Scientist: The target is the flagellar biosynthetic protein FliS from Polynucleobacter: MNKAALKYADGNNLTSVMAADARELIVLIHERIFDHLTTAKKALENDQMPADSFVKASDLIIKGLLGCLDYKKGKEIAENLSVIYLWSIQELISARAERSADKVQDVINTLTPLYEAWVEISDRV

The starting nanobody, numbered sequentially along its chain, is: QVQLQESGGGLVQAGGSLRLSCAASGSDVSDAVMGWYRQAPGKQREFVAISHGVINIYAGSVKGRFTISRDNAKNTVYLQMNSLEPEDTAVYYCNVILGMEMYWGQGTQVTVSA

Predicted structure:
């Protein structure tokens, strides 16, 4: 288990940044993001530009993840997560402009431990 | 194309205040992620603050001292910087993310003297 994900997976801290019914949605949003990122990476590895995958991944991060965090309750943790999600958006913009599959993979690698932490929280009693 | 113009930088003594402005032209940026980054000499560019909708996010080093705000009617984002420290000395850059397009201003120098 990722030690960084354990730090954010403290039930009181992460439950304070997201309503309980929204936790299943945040997990689903990450899965849709990964579907789009995997599609974009595969297309770039075959010297093709994915038509919608970058836009769809970026929209899911901005509207789905950044828009769903509870900054009143989760204050510092919500802010730290937002910095990571903002970095992800910027890296995807660069990956598209540079046609870089490696930068798409860097975003996948960055988001994976956050996704795993959200899954663990959504499964807790 | 969006063009960004920063203003409000300058020289200020420690403990002082400055207000930065970033005016966008060329498109409506009401739905954009707008923010501020800074780069000190010999360092990498670092996050300062962003605004998106009703959400404002700050780097830990500036929280409580800096306030981001926006005026969508003027297509402008602001950074109110209070209790400035010499460590805040940097070129401050406006950033706008609109869809899959990212725009940077040319930067405004902020210098905080002891």
């Amino acid at each position: 288990m990722n030690k960084a994900a354990l730090k954010y997976a403290d039930g009181n801290n992460l439950t304070s940044v997201m309503a309980a019914d929204a936790r299943e949605l945040i997990v689903l949003i990450h899965e849709r993001i990964f579907d789009h990122l995997t599609t974009a990476k595969k297309a770039l590895e075959n010297d093709q530009m994915p038509a919608d995958s970058f836009v769809k991944a970026s929209d899911l991060i901005i509207k789905g993840l950044l828009g769903c965090l509870d900054y009143k309750k989760g204050k510092e943790i919500a802010e730290n997560l937002s910095v990571i999600y903002l970095w992800s958006i910027q890296e995807l913009i660069s990956a598209r402009a540079e046609r870089s599959a490696d930068k798409v993979q860097d975003v996948i690698n960055t988001l994976t431990p956050l996704y795993e932490a959200w899954v663990e929280i959504s499964d807790r009693v | 194309q969006v063009q960004l113009q920063e203003s409000g930088g300058g020289l200020v003594q420690a403990g002082g205040s400055l207000r930065l402005s970033c005016a966008a032209s060329g498109s409506d940026v009401s739905d954009a992620v707008m923010g501020w980054y800074r780069q000190a000499p010999g360092k990498q560019r670092e996050f300062v603050a962003i605004s998106h909708g009703v959400i404002n996010i700050y780097a830990g080093s500036v929280k409580g001292r800096f306030t981001i705000s926006r005026d969508n009617a003027k297509n402008t984002v602001y950074l109110q910087m209070n209790s400035l420290e010499p460590e805040d000395t940097a070129v401050y850059y406006c950033n706008v993310i609109l869809g899959m397009e990212m725009y940077w201003g040319q930067g405004t120098q902020v210098t905080v003297s002891a």

Colleague: Every structure and every effect of a mutation here is inferred by computation, and none is measured.

Scientist: How does a nanobody variant with Val33→Ala and Ile57→Tyr stack up against the starting design, our incumbent?

Colleague: Far behind in predicted binding, with no reliable pose. In CDR1, Val33 only grazes the target's Ile62 and Leu86, while Ile57 in CDR2 rests against its Tyr71, Glu79 and Ser82. Alanine may reach too little, or tyrosine may crowd its site.

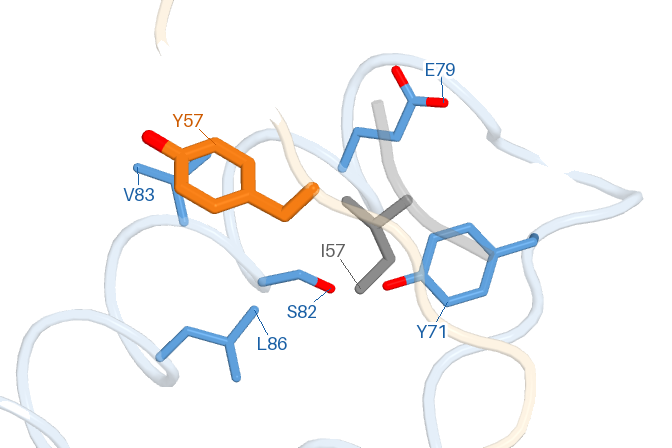
Ile57→Tyr near the target's Tyr71, Glu79 and Ser82, with the old side chain gray, the new one orange and target residues blue. Only one of the repeated predictions is pictured each time, with dashes for its possible hydrogen bonds; a bond that most other predictions lack is treated as absent in the text.

Scientist: Up, down or flat: predicted binding after Ile50→Leu and Glu101→Ile?

Colleague: Sharply down, again without a trustworthy pose. Ile50 in CDR2 sits on the target's Leu86, and Glu101 in CDR3 brushes its Arg96. Leucine's different branching could spoil the fit, though the lost negative charge could also matter.

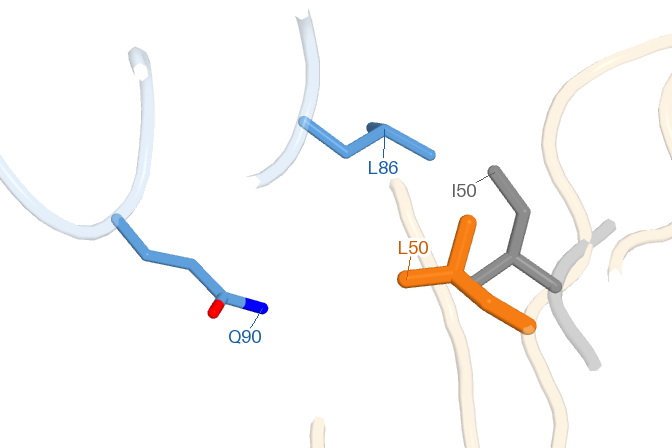
Ile50→Leu beside the target's Leu86 and Gln90.

Scientist: What is the predicted consequence of Val33→Ile with Ile55→Asn?

Colleague: Improvement, and both mutations carry forward. Ile33 packs against the target's Ile62 and Leu86, which valine hardly reached, so the extra carbon plausibly fills a hydrophobic gap. Asn55 in CDR2 keeps isoleucine's contact with the target's Tyr71. The binder's Asn95 and Ile97 also engage the target's Gln90. Neither mutation can take sole credit.

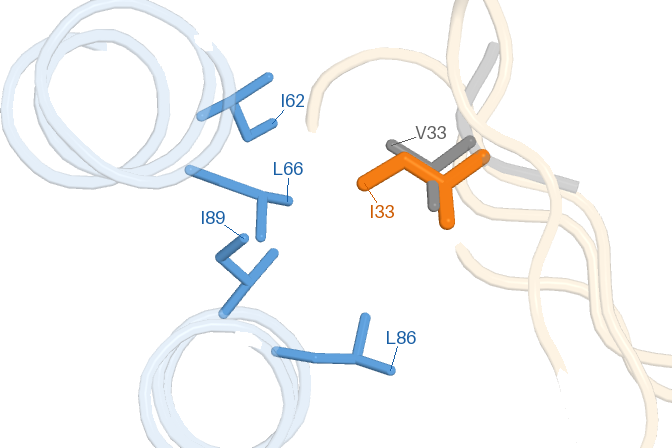
Val33→Ile among the target's Ile62, Leu66, Leu86 and Ile89.

Scientist: True or false: the Ile50→Glu, Met100→Thr variant is predicted to bind less tightly than the incumbent.

Colleague: True, much less tightly, and no dependable pose emerges. Glutamate would put a charge against the target's greasy Leu86. Threonine shortens a CDR3 side chain that spans the target's Phe54, Val55, Ile93 and Arg96. Either could be costly.

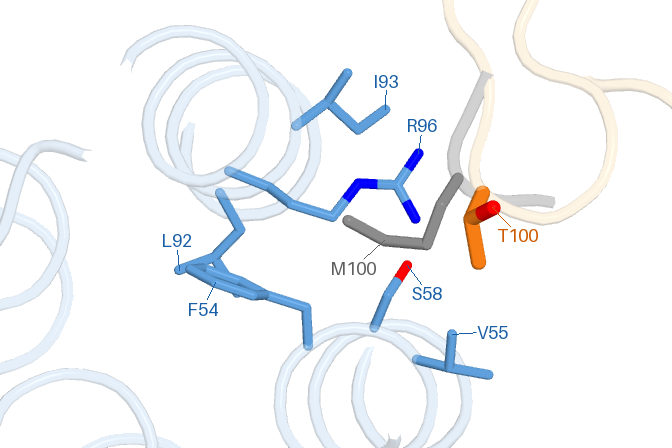
Met100→Thr laid onto the earlier design's pose, near the target's Phe54, Val55, Ile93 and Arg96.

Scientist: Do His52→Tyr and Met102→Gln make the modelled association less stable?

Colleague: No, it becomes more stable, making this the new incumbent. In CDR2, histidine only skims the target's Ile62 and Leu66, whereas tyrosine lies against Ile62 and Gly67. In CDR3, Gln102 retains methionine's packing on the target's Ile93, and its amide hydrogen-bonds to Gln90, although the binder's Asn95 loses its own bond there. Both mutations may contribute.

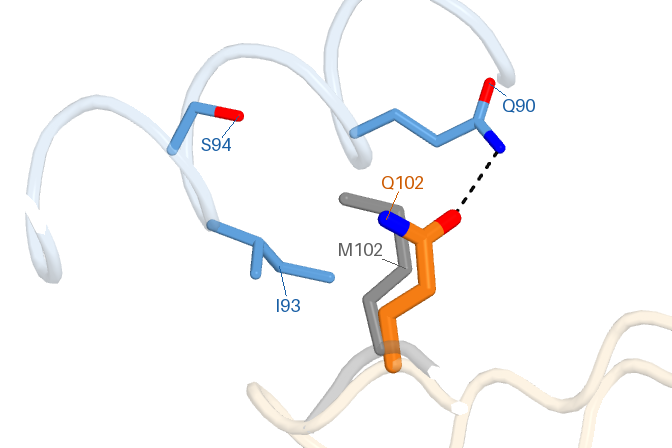
Met102→Gln beside the target's Gln90, Ile93 and Ser94.

Scientist: Do Tyr58→His and Met100→Ala bring about stronger predicted binding?

Colleague: No, it roughly matches the incumbent, which stays. Position 58 in CDR2 loses only a glancing contact with the target's Glu79. More surprisingly, alanine gives up methionine's broad packing and its backbone hydrogen bond to the target's Arg96, keeping just Val55. The contacts don't explain that tolerance, but it points to Ile50→Glu as the likelier cause of the earlier collapse.

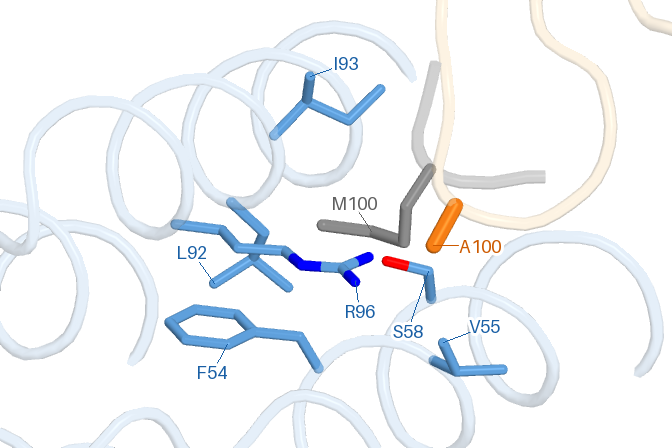
Met100→Ala near the target's Phe54, Val55, Ile93 and Arg96.

Scientist: Where does the variant with Tyr52→Glu and Glu101→Ala stand against the incumbent?

Colleague: Behind it in predicted binding. Glu52 makes only faint contact with the target's Ile62, Leu66 and Gly67, a largely nonpolar patch with little to offer a charge. Ala101 forfeits the salt bridge that glutamate now forms with the target's Arg96. The binder's Ile97 picks up the target's Ile93, apparently not enough to compensate.

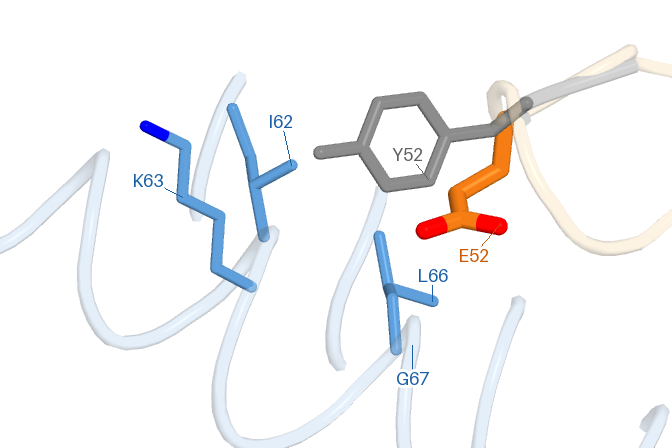
Tyr52→Glu facing the target's Ile62, Lys63, Leu66 and Gly67.

Scientist: Does predicted binding go up, down or stay flat after Tyr52→Ile and Asn55→Val?

Colleague: Down, by a lot. Ile52 trades the target's Ile62 and Gly67 for Leu66. Val55 still meets the target's Tyr71 but cannot reproduce asparagine's hydrogen bond to the Gly67 backbone, and it loses Asp70. The framework's Phe47 also comes off the target's Val83 and Leu86, so the disturbance seems to spread.

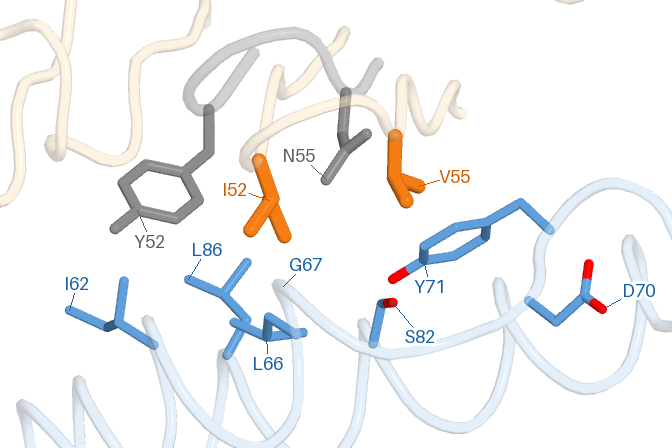
Asn55→Val and Tyr52→Ile near the target's Ile62, Leu66, Gly67, Asp70 and Tyr71.

Scientist: Give me a verdict on the predicted effect of Ile57→Thr with Gly99→Asp.

Colleague: None, so neither is adopted. Threonine, branched like isoleucine but polar, stays against the target's Glu79 and Ser82, losing Asp70 while hydrogen-bonding to Tyr71. In CDR3, Gly99 only skirts the target's Ser58 and Ile62, and aspartate finds no lasting partner. Small gains and losses may cancel.

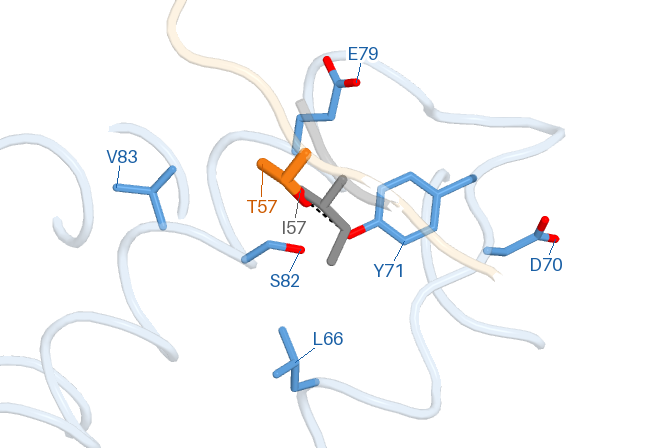
Ile57→Thr among the target's Asp70, Tyr71, Glu79 and Ser82.

Scientist: True or false: Ile33→Asn with Asn55→Tyr loosens predicted binding.

Colleague: True, and greatly. Ile33 nestles among the target's Ile62, Leu66 and Leu86, whereas polar asparagine scarcely reaches Ile62. Tyr55 keeps the target's Tyr71 but loses Asp70 and the bond to the Gly67 backbone. Hydrophobic packing and a hydrogen bond disappear together, so their costs can't be separated.

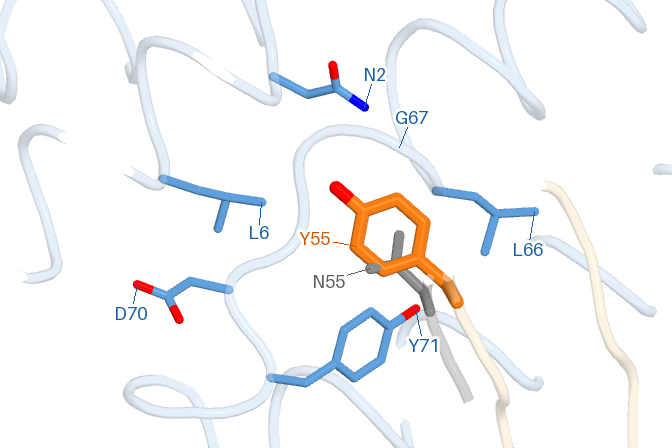
Asn55→Tyr near the target's Leu66, Gly67, Asp70 and Tyr71.

Scientist: Is the modelled complex less stable with Tyr52→Phe and Ile97→Trp?

Colleague: Yes, far less, with no convincing pose. Phenylalanine removes only the hydroxyl from the ring lying on the target's Ile62 and Gly67. Tryptophan is much bulkier than Ile97, which fits against the target's Ile89 and Gln90 from CDR3, so crowding there is my suspicion.

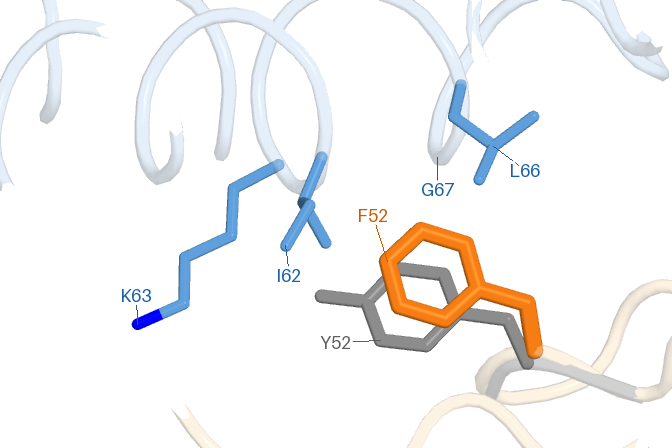
Tyr52→Phe laid onto the earlier design's pose, beside the target's Ile62, Leu66 and Gly67.

Scientist: Is stronger binding expected from Ile57→Leu and Gln102→His?

Colleague: No, predicted binding weakens greatly. Leu57 holds the target's Glu79 and Ser82 but exchanges Asp70 for Val83. His102 stays on the target's Ile93 without bonding to Gln90. That missing bond, or leucine's different shape, may be responsible, though the contact changes look modest for such a drop.

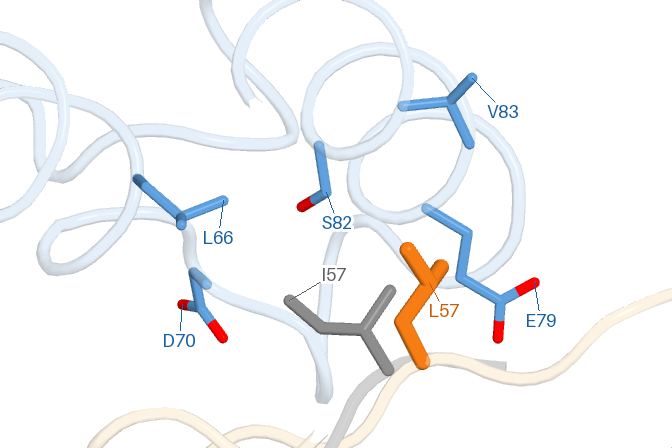
Ile57→Leu near the target's Asp70, Glu79, Ser82 and Val83.

Scientist: How does Tyr52→Phe with Gln102→Glu compare with the incumbent?

Colleague: Roughly level in predicted binding, and not carried forward. Phe52 shifts from the target's Ile62 and Gly67 onto Leu66. Glu102 preserves both the hydrogen bond to the target's Gln90 and the packing on Ile93, suggesting that either an amide or a carboxylate can serve there.

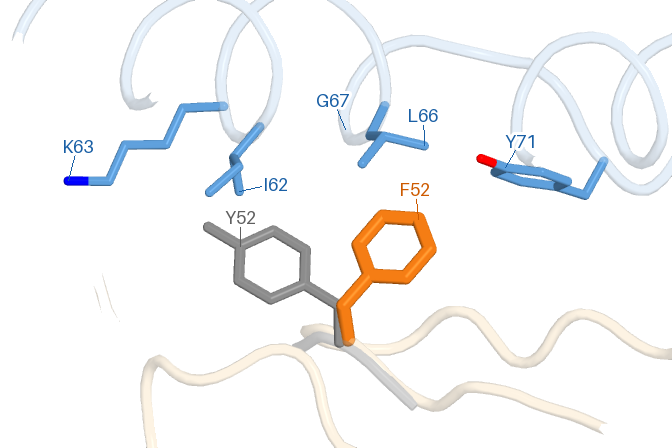
Tyr52→Phe among the target's Ile62, Leu66, Gly67 and Tyr71.

Scientist: And predicted binding after Tyr52→Phe and Tyr58→His: up, down or flat?

Colleague: Flat, so the incumbent remains. Phe52 rests on the target's Ile62 and Leu66, and His58, like tyrosine, is only on the fringe of its Glu79. The hydroxyl at 52 appears dispensable, which strengthens the case that Ile97→Trp caused that earlier loss.

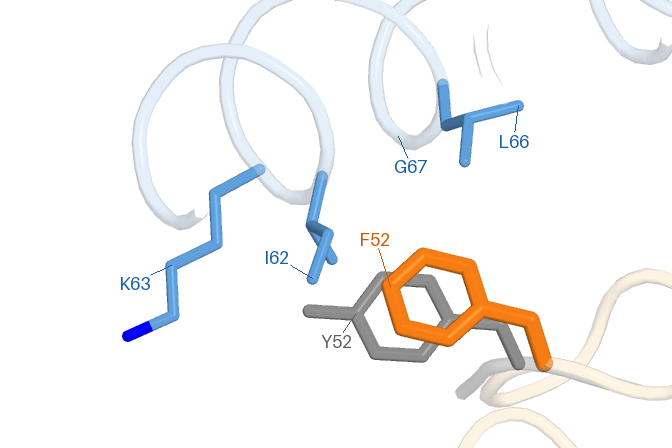
Tyr52→Phe beside the target's Ile62, Lys63, Leu66 and Gly67.

Scientist: What verdict describes the predicted result of Tyr52→Trp with Asn55→Glu?

Colleague: Decline, and a large one. Tryptophan covers the target's Ile62, Leu66 and Gly67, but Glu55 loses the Gly67 backbone bond and brings a negative charge near the target's Asp70. The binder's Ile33 and Thr-sized neighbours aside from these are not mutated, yet Ile33 leaves the target's Ile62 and Ile57 leaves its Ser82. Every replacement of Asn55 has accompanied a steep fall, although always alongside another mutation.

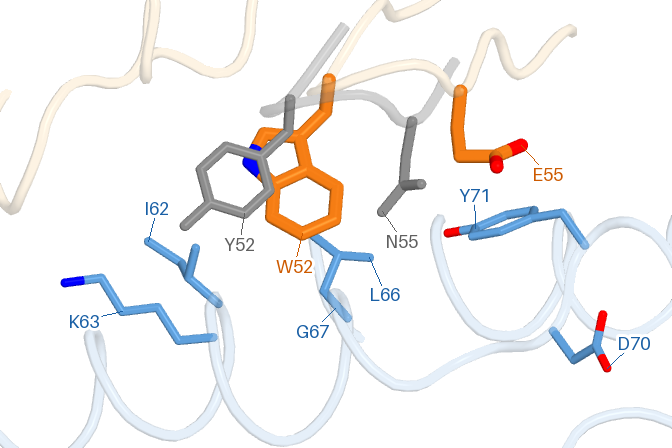
Tyr52→Trp and Asn55→Glu near the target's Ile62, Leu66, Gly67, Asp70 and Tyr71.

Scientist: True or false: the Asn56→Leu, Ile57→Thr variant is expected to bind less tightly than the incumbent.

Colleague: False; it is predicted to bind more tightly and takes over as incumbent. Position 56 in CDR2 remains peripheral, brushing the target's Glu79 instead of Asp70. Thr57 keeps the target's Glu79 and Ser82, and the binder's Asn55 gains a hydrogen bond to that serine. Perhaps the loop settles better. Threonine brought no gain when paired with Gly99→Asp, so I can't credit it alone.

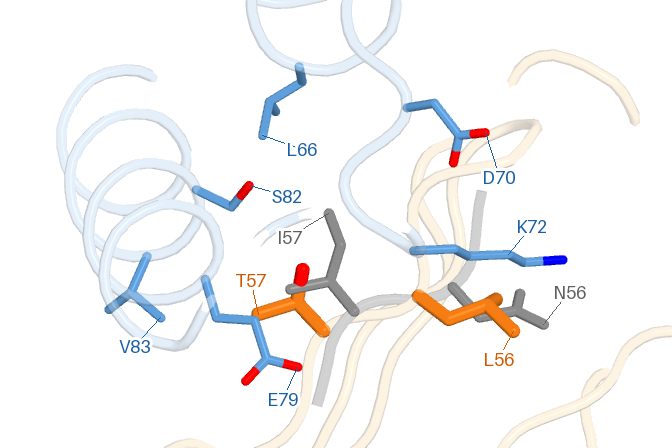
Ile57→Thr and Asn56→Leu near the target's Asp70, Glu79 and Ser82.

Scientist: Do Leu56→Tyr and Glu101→Trp destabilize the predicted association?

Colleague: Yes, it becomes less stable. Neither ring finds much to hold, and Trp101 sacrifices the salt bridge to the target's Arg96. Elsewhere, the binder's Asn55 loses hydrogen bonds to the target's Ser82 and Leu66 backbone, and Ile33 slips off Leu86. The missing charge is one plausible cause, a disturbed CDR2 another.

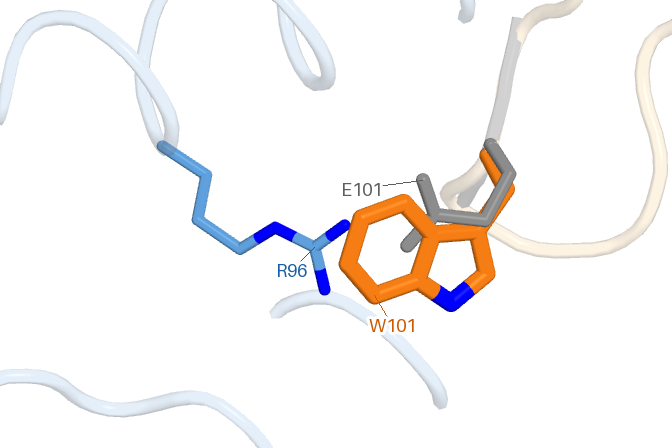
Glu101→Trp beside the target's Arg96.

Scientist: Do Val54→Asp and Gly99→Ser yield stronger predicted binding?

Colleague: No, it stays about equal, and the incumbent is kept. In CDR2, Val54 grazes the target's Leu69, and aspartate merely grazes Tyr71 instead. Ser99 loses the backbone hydrogen bond that glycine now makes to the target's Ser58. With no clear cost, these look like forgiving positions.

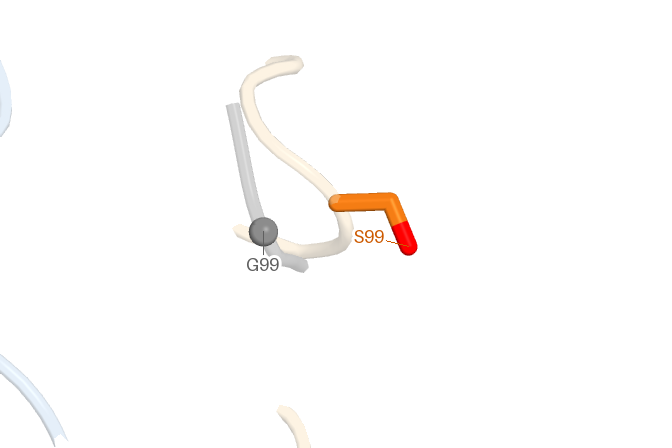
Gly99→Ser, with no target residue close enough to be drawn.

Scientist: How does the Tyr52→Val, Glu101→Asp variant measure up to the incumbent?

Colleague: About level in predicted binding, so it isn't adopted. Val52 gives up the target's Ile62 but keeps Leu66 and Gly67, and the binder's Val54 gains a backbone hydrogen bond with Gly67, possibly compensating. Asp101 maintains the salt bridge to the target's Arg96. A ring at 52 seems optional, as does the longer acid at 101.

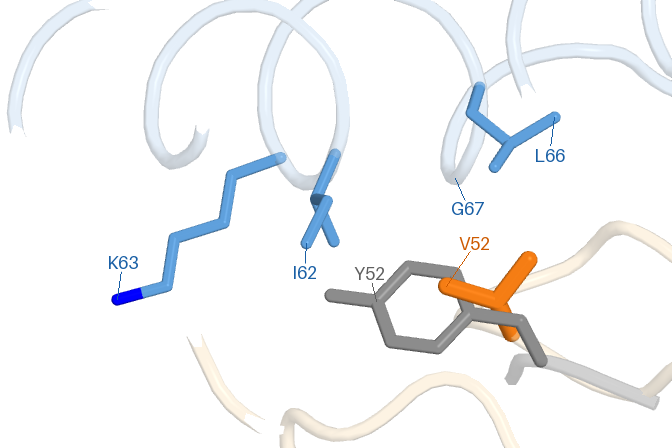
Tyr52→Val facing the target's Ile62, Lys63, Leu66 and Gly67.

Scientist: Which design comes out best overall?

Colleague: The one carrying Val33→Ile, His52→Tyr, Ile55→Asn, Asn56→Leu, Ile57→Thr and Met102→Gln. Its modelled interface is confident, and it is predicted to bind far better than the start. Its sequence is: QVQLQESGGGLVQAGGSLRLSCAASGSDVSDAIMGWYRQAPGKQREFVAISYGVNLTYAGSVKGRFTISRDNAKNTVYLQMNSLEPEDTAVYYCNVILGMEQYWGQGTQVTVSA

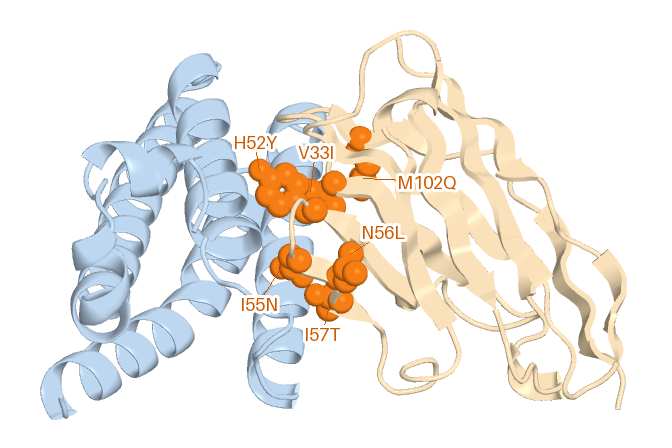
The whole final complex, with the target pale blue, the binder pale orange and side chains that differ from the start as orange spheres.

Scientist: What does this target want from a binder?

Colleague: The predictions favor well-fitted hydrophobic side chains on its helical face. The binder's Ile33, Phe47 and Ile50 converge on the target's Leu86, Ile97 meets its Ile89, and tyrosine, phenylalanine or valine at 52 covers the patch around its Leu66.

Around these, they favor specific polar partners: Asn55 for the target's Leu66 backbone and Ser82, a compact Thr57 against its Glu79 and Ser82, and Tyr37 with glutamine or glutamate at 102 for its Gln90. An acid at 101 pairs with the target's Arg96, and the binder's framework Lys63 with Glu79. Binder positions 54, 58 and 99 look tolerant, and Met100 can shrink to alanine despite its broad contacts.

Since the mutations come in pairs, the cautions are inferences. The predictions argue against shrinking Ile33 or making it polar, replacing Ile50 or Asn55, putting glutamate or tryptophan at 52, using leucine or tyrosine at 57, crowding 97 with a large ring, or removing the negative charge at 101.